Researcher: The target is a Streptomyces anti-anti-sigma factor: MSHSAGSDDDRSTRVGRSSPESPEAVQYEFQGTQVVVAQGAYDPASITPLAVALRSVAEKHPRVVVDTVAVTFADSTFLNLLIGIHRTIDLRILAPPTQLRRLLELTGTDRVFKVYANLEDAVA

The starting binder is: SPAEAFIAGFEDIPRQNGGRFSFIELLERIEESPEGARIARRGFEILRAEIAGEEPTEADREAQAEALRRFREVYRELAQ

Computed backbone of the complex, before any changes:
């Protein structure tokens, strides 16, 4: 039956199969600045979608705001990603929750990263 | 970069030693050892200077390598 032919499914399902439901990080533009949304818990197994998004922004734009309001857990993997982006473009961190703030504080990186409580200030 | 390598070194310590402590827990526990705290603070001072745009010297890299070696030892003691 033609229904069981995998080659037809591959061609005909591109619209539905390749939908951008991938785990890519949400991003948008606000007042000329790219904003990338981080959310959930980050470790080496979960960091890749955020890392890909941030590196893509860094190739095309002079600034990125990382919105961290919905981050529930961050460790050295997340911190290392931020350090890497900071070396390439103007990195801004929006609304770090308590656990992420503790990470920044314990490493002292809160003194060297640009951290903002609200989006208007982060893009100024 | 040296900053990224230093941080990555911390990530590996719990994984290679049974995973008893998260990265944040390790940082908090190292403060319980005066020698560990002193070495760790030097390593992070170098990290912060690099993030702020200063190029680490050869002595700085050696101090960070020593900090990582010392953390491995302290981690085993803390995990007991």
């Amino acid at each position: 039956m033609s229904h069981s032919a995998g080659s037809d499914d591959d061609r005909s399902t591109r619209v539905g199969r390749s939908s951008p439901e991938s785990p890519e990080a949400v991003q948008y533009e606000f007042q000329g600045t790219q904003v990338v949304v981080a959310q959930g818990a980050y470790d080496p197994a979960s960091i890749t979608p955020l890392a890909v998004a941030l590196r893509s922004v860094a190739e095309k734009h002079p600034r990125v705001v990382v919105d961290t309001v919905a981050v529930t857990f961050a460790d050295s993997t997340f911190l290392n990603l931020l350090i890497g982006i900071h070396r390439t473009i103007d990195l801004r961190i929006l609304a770090p929750p308590t656990q992420l703030r503790r990470l920044l504080e314990l490493t002292g990186t809160d003194r060297v990263f640009k951290v903002y409580a609200n989006l208007e200030d982060a893009v100024a | 970069s040296p900053a990224e390598a230093f941080i990555a070194g911390f990530e590996d310590i719990p994984r290679q030693n049974g995973g008893r402590f998260s990265f944040i827990e390790l940082l908090e526990r190292i403060e319980e050892s005066p020698e560990g705290a002193r070495i760790a603070r030097r390593g992070f001072e170098i990290l912060r200077a690099e993030i702020a745009g200063e190029e680490p010297t050869e002595a700085d890299r050696e101090a960070q390598a020593e900090a990582l070696r010392r953390f491995r030892e302290v981690y085993r003691e803390l995990a007991q």

Modeller: All structures and binding outcomes here are computed, not measured.

Researcher: How would A3K change the binder's interaction with the target?

Modeller: It is predicted to weaken it greatly. The binder's Ala3, in helix 1, only grazes target Ile83, and the mutant cannot be placed reliably. A long, charged lysine may sit badly beside that hydrophobic residue.

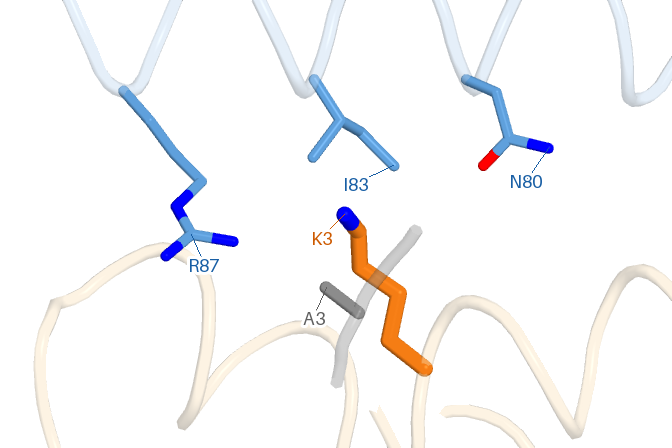
A3K near target Asn80, Ile83 and Arg87, with the old side chain gray, the new one orange and target residues blue. The close-ups each come from a single predicted structure, whose polar contacts are dashed; the discussion ignores those that don't recur across predictions.

Researcher: Could you tell me whether R15W+F23P improves affinity?

Modeller: No, predicted affinity drops sharply, leaving no dependable binding mode. Binder Arg15 only brushes target Pro44, but binder Phe23 rests against target Asp75, Ser76, Leu103 and Thr107. Losing that ring from helix 2 is a plausible cause, though neither mutation is isolated.

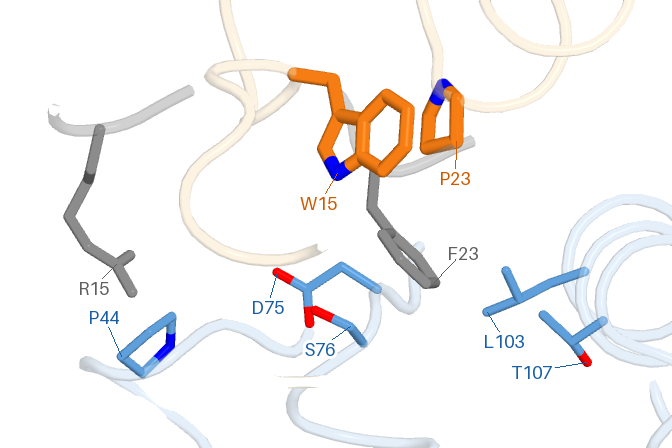
R15W+F23P with target Pro44, Asp75, Ser76, Leu103 and Thr107.

Researcher: Would F23Y+I51Q help or hurt?

Modeller: Hurt badly, in the prediction, with no reliable complex. In helix 3, binder Ile51 nestles against target Ile83, His86, Val112 and Phe113. Both mutations add polarity at largely hydrophobic contacts, so either could be responsible.

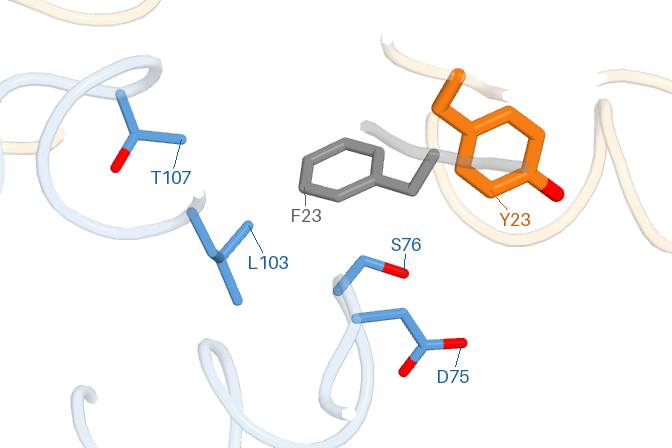
F23Y overlaid on the parent's pose, with target Asp75, Ser76, Leu103 and Thr107.

Researcher: I'm thinking about F44Q. Worth it?

Modeller: Probably not; binding is predicted to fall steeply. Binder Phe44, in helix 3, leans on target Thr107. The mutant's placement is uncertain, but a flexible amide probably cannot replace the ring's broad nonpolar surface.

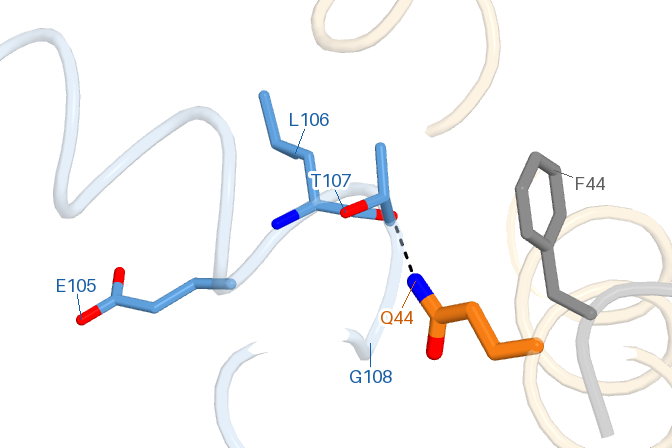
F44Q with target Glu105, Leu106, Thr107 and Gly108.

Researcher: What would E11Q+A79R do to the interaction?

Modeller: It is expected to weaken it severely, and no convincing complex emerges. Binder Glu11 hydrogen-bonds to target Thr77, while binder Ala79, in helix 4, makes no lasting contact. Glutamine can hydrogen-bond too, so the contacts don't explain this loss.

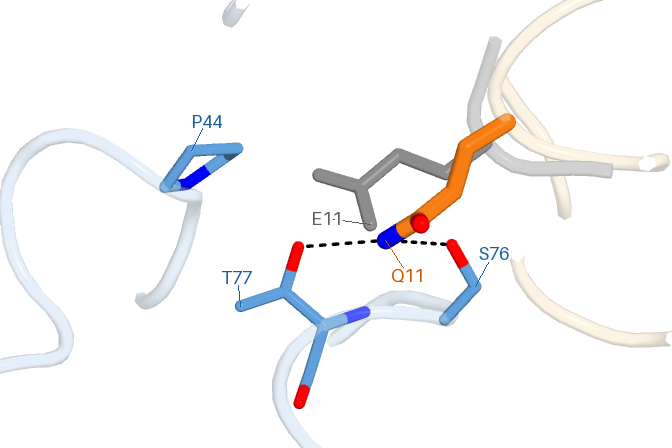
E11Q with target Pro44, Ser76 and Thr77.

Researcher: Does N17M+E50Q improve affinity?

Modeller: No, predicted affinity is about steady. Neither original residue holds the target, nor does the new Met17. Binder Gln50 gains a backbone hydrogen bond to target Arg87, while binder Ile51 loses one to target His86, perhaps an even trade. The starting binder remains the parent sequence.

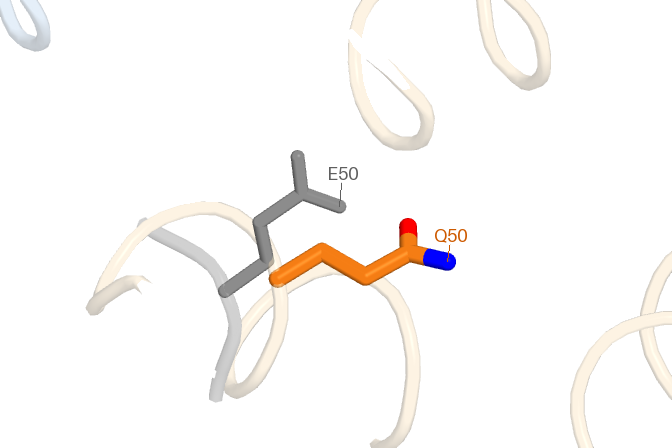
E50Q, with no target residue close enough to draw.

Researcher: Would I7M help or hurt?

Modeller: Help, according to the prediction, so it enters the parent sequence. At this helix 1 position, both side chains lie against target Ser76, Leu79 and Asn80. Unbranched, flexible methionine may fit that surface more comfortably, although binder Ile24 loses its contact with target Gln99.

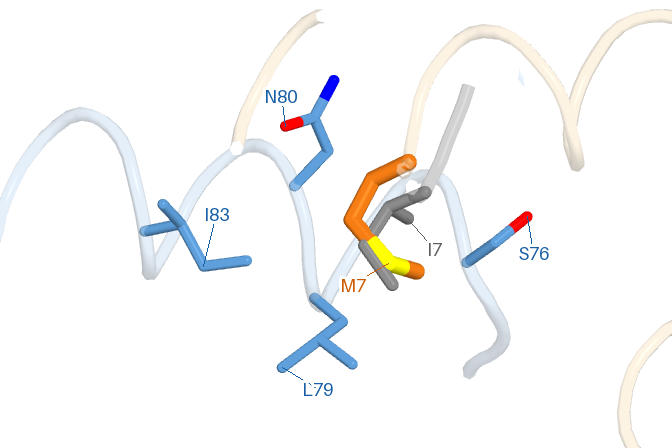
I7M with target Ser76, Leu79, Asn80 and Ile83.

Researcher: Is F44T worth making?

Modeller: Probably not; a large fall in binding is predicted, with no settled placement. Threonine fares like glutamine here, suggesting that target Thr107 needs a bulky, nonpolar partner.

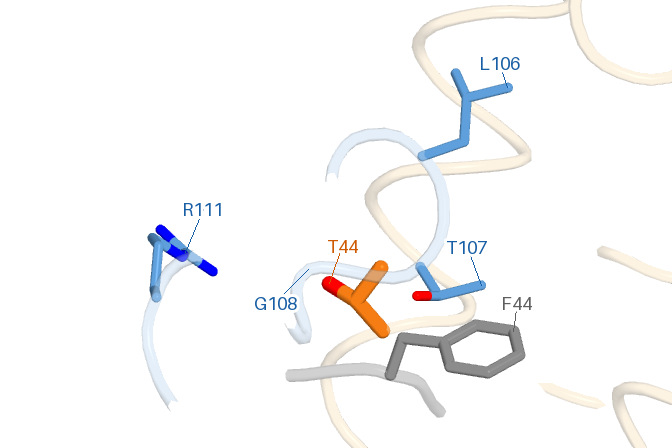
F44T with target Leu106, Thr107, Gly108 and Arg111.

Researcher: How would M7T+L27S change the interaction?

Modeller: It would weaken it greatly in the model, leaving the complex uncertain. Binder Met7 covers the patch around target Leu79, and binder Leu27, in helix 2, skims target Leu106 and Thr107. Smaller polar residues probably sacrifice hydrophobic contact, but this step cannot apportion the loss.

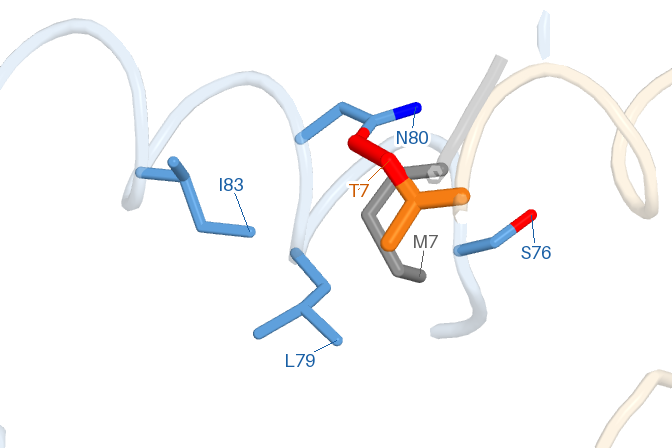
M7T with target Ser76, Leu79, Asn80 and Ile83.

Researcher: Can you tell me whether M7F+I51V improves affinity?

Modeller: No, computed affinity plunges, and the binder finds no clear position. A rigid ring might crowd target Ser76, Leu79 and Asn80, or the shorter valine might underfill the site around target Ile83 and Val112.

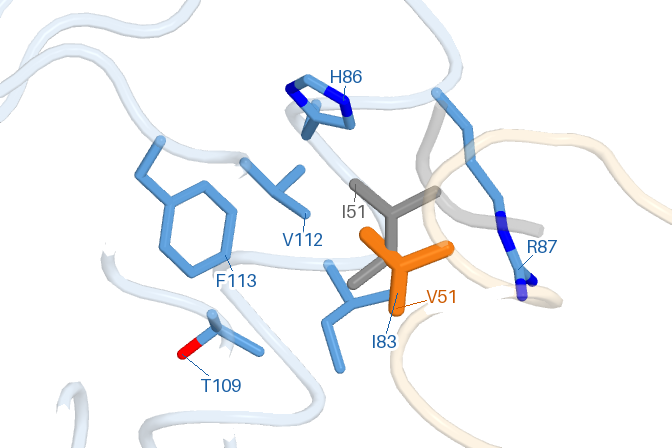
I51V with target Ile83, His86, Val112 and Phe113 among its neighbours.

Researcher: Would F23R help or hurt?

Modeller: Hurt, and by a large predicted margin. Binder Arg23 hydrogen-bonds to the backbone of target Ala74 and still meets Leu103, but loses the ring's contacts with target Asp75, Ser76 and Thr107. Helix 1 also sheds contacts. The new bond apparently cannot repay the lost packing.

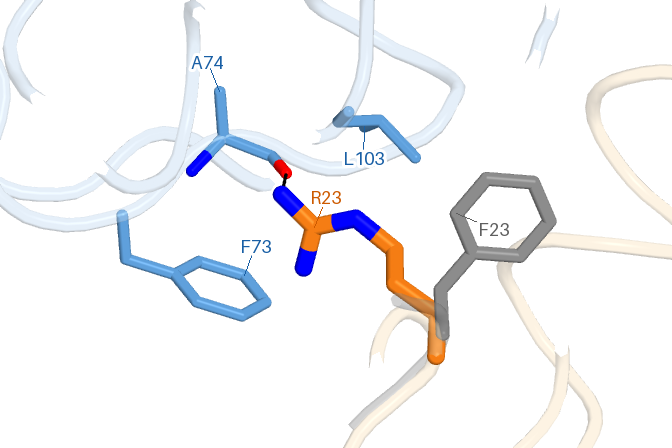
F23R with target Phe73, Ala74 and Leu103, the old binder overlaid on the new pose.

Researcher: I'm considering M7F+E11L. Worth it?

Modeller: Probably not; predicted binding is far weaker, without a trustworthy complex. Leucine puts a nonpolar group where binder Glu11 meets target Thr77. Binder Phe7 again accompanies a large loss, consistent with crowding, but neither step isolates it.

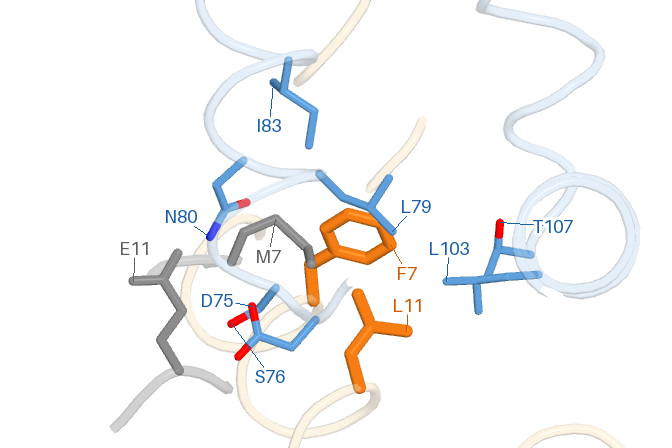
M7F+E11L with target residues including Ser76, Leu79 and Asn80.

Researcher: How would E11D+E50Q affect the interaction?

Modeller: It is predicted to strengthen it, and both mutations join the parent sequence. The binder's shorter Asp11 gives up contact with target Thr77, and its position 50 no longer brushes target Arg87. Binder Ile24 regains target Gln99, while binder Ile51 loses target Phe113 and its backbone bond to His86. These changes don't readily explain the gain.

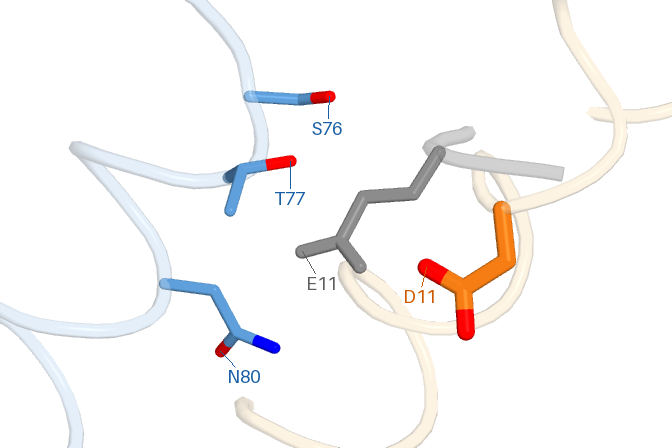
E11D with target Ser76, Thr77 and Asn80.

Researcher: Does Q16R+I24E raise affinity?

Modeller: No, modelled affinity drops. Binder position 16 loses only a glancing contact with target Asp43. In helix 2, binder Ile24 lies against target Gln99, Leu103 and Leu106; glutamate adds a hydrogen bond to Gln99 but loses Leu103. A charge probably suits those leucines poorly, though either mutation could contribute.

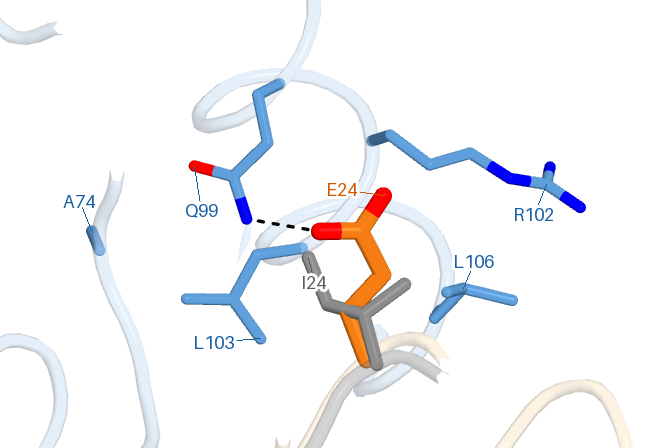
I24E with target Ala74, Gln99, Arg102, Leu103 and Leu106.

Researcher: Would N17Q help or hurt?

Modeller: Neither, really, by the prediction, so the parent sequence stays. Binder Asn17, in helix 1, grazes target Ala41 and Asp43, whereas glutamine makes no persistent contact. Those light touches seem dispensable.

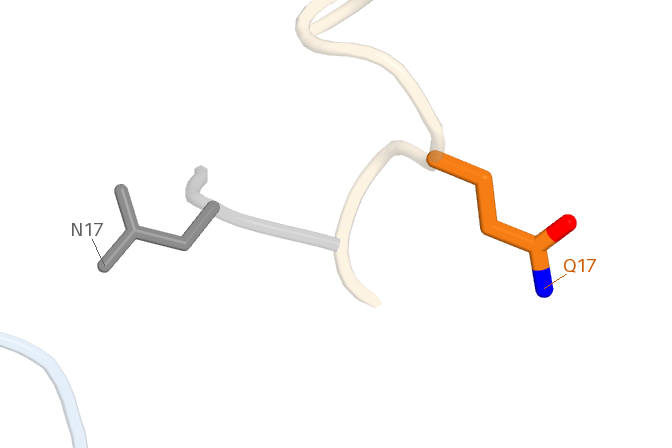
N17Q, the old binder overlaid on the new pose, with no target residue in drawing range.

Researcher: What about F10S? Worth it?

Modeller: Probably not; binding is expected to fall sharply, with no reliable placement. Binder Phe10 only skims target Ser76, too little to explain this. Its ring may instead brace helix 1 within the binder's own fold.

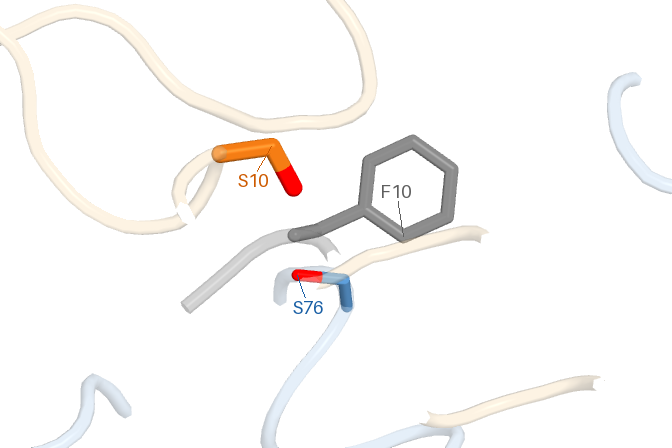
F10S overlaid on the parent's pose, with target Ser76.

Researcher: How would D12E+P14N change the interaction?

Modeller: It is expected to strengthen it, so both enter the parent sequence. Neither position holds the target before or after. However, binder Asp11 gains a hydrogen bond to target Ser76, and the backbones of binder Phe23 and Ile24 now bond to target Asp75. Replacing proline may relax helix 1 and reseat these residues, but the two mutations' effects aren't separated.

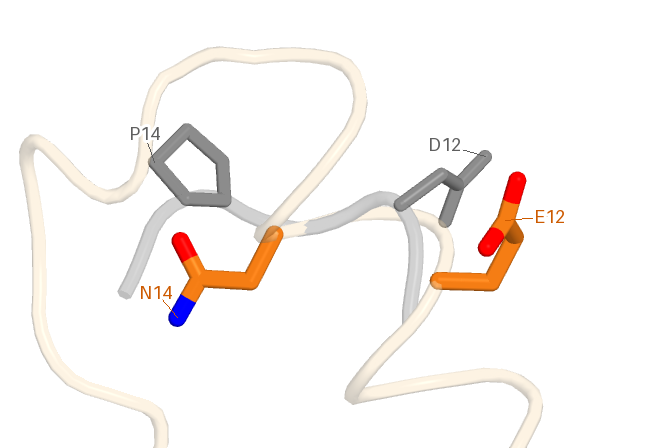
D12E+P14N, the old binder overlaid on the new pose, with no target residue near enough to show.

Researcher: Could you say whether F23Y alone improves affinity?

Modeller: No, predicted affinity drops steeply. Binder Tyr23 still meets target Asp75, Ser76 and Leu103 but loses Thr107. Both backbone bonds to target Asp75 vanish, and binder Asp11 sits near that like charge. The site seems unable to accommodate the added hydroxyl.

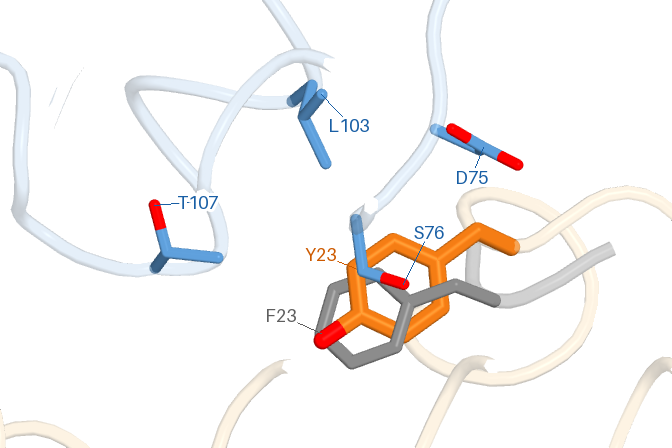
F23Y with target Asp75, Ser76, Leu103 and Thr107.

Researcher: Would N17Q help or hurt on this parent sequence?

Modeller: Neither; little change is predicted, and it isn't kept. Neither amide makes a lasting target contact, so the extra length probably matters little.

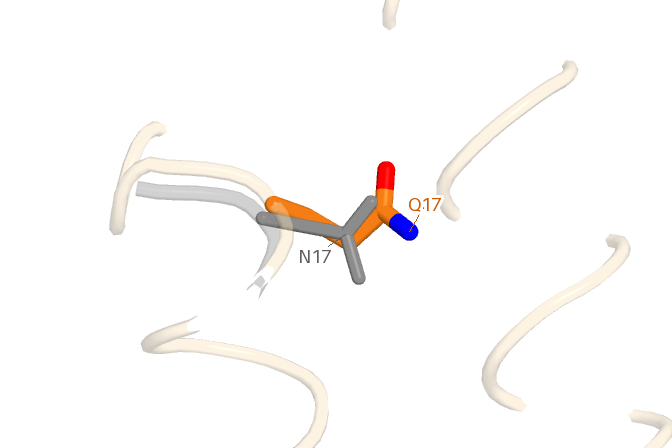
N17Q, with no target residue close enough to draw.

Researcher: Which design comes out best overall?

Modeller: The one carrying I7M+E11D+D12E+P14N+E50Q, with a confidently modelled interface and far better predicted binding than the start: SPAEAFMAGFDEINRQNGGRFSFIELLERIEESPEGARIARRGFEILRAQIAGEEPTEADREAQAEALRRFREVYRELAQ

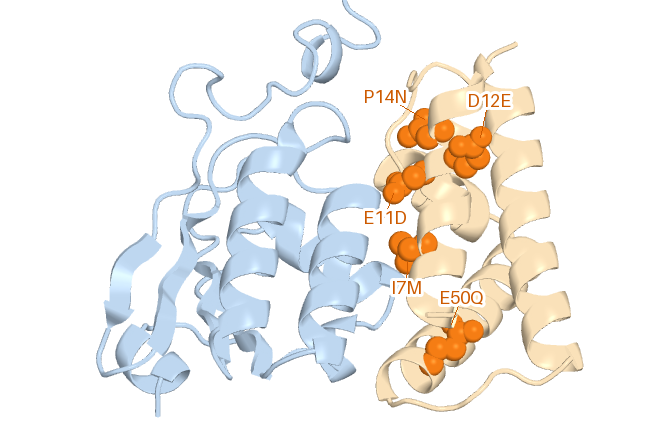
The final complex, with the target pale blue, the binder pale orange and side chains that differ from the start as orange spheres.

Researcher: What does this target want from a binder?

Modeller: The predictions favor closely fitted hydrophobic side chains against two target helices. Along one, the binder's flexible Met7 meets target Ser76, Leu79 and Asn80, and its aliphatic Leu47 and Ile51 cover target Ile83. Along the other, the binder's aromatic Phe23 and Phe44 and aliphatic Ile24 and Leu27 cover target Leu103, Leu106 and Thr107.

Polar contacts complete the favored interface: the binder's short Asp11 bonds to target Ser76 and Thr77, and its helix 2 backbone to target Asp75. Binder Glu4 and Glu28 form salt bridges with target Arg87 and Arg102, respectively, though no step tests them.

The predictions argue against tyrosine or arginine at binder position 23, polar replacements for Phe10 or Phe44, and lysine at position 3. Less certainly, since those mutations come in pairs, they disfavor smaller or polar residues at positions 7, 24, 27 and 51, and a ring at position 7.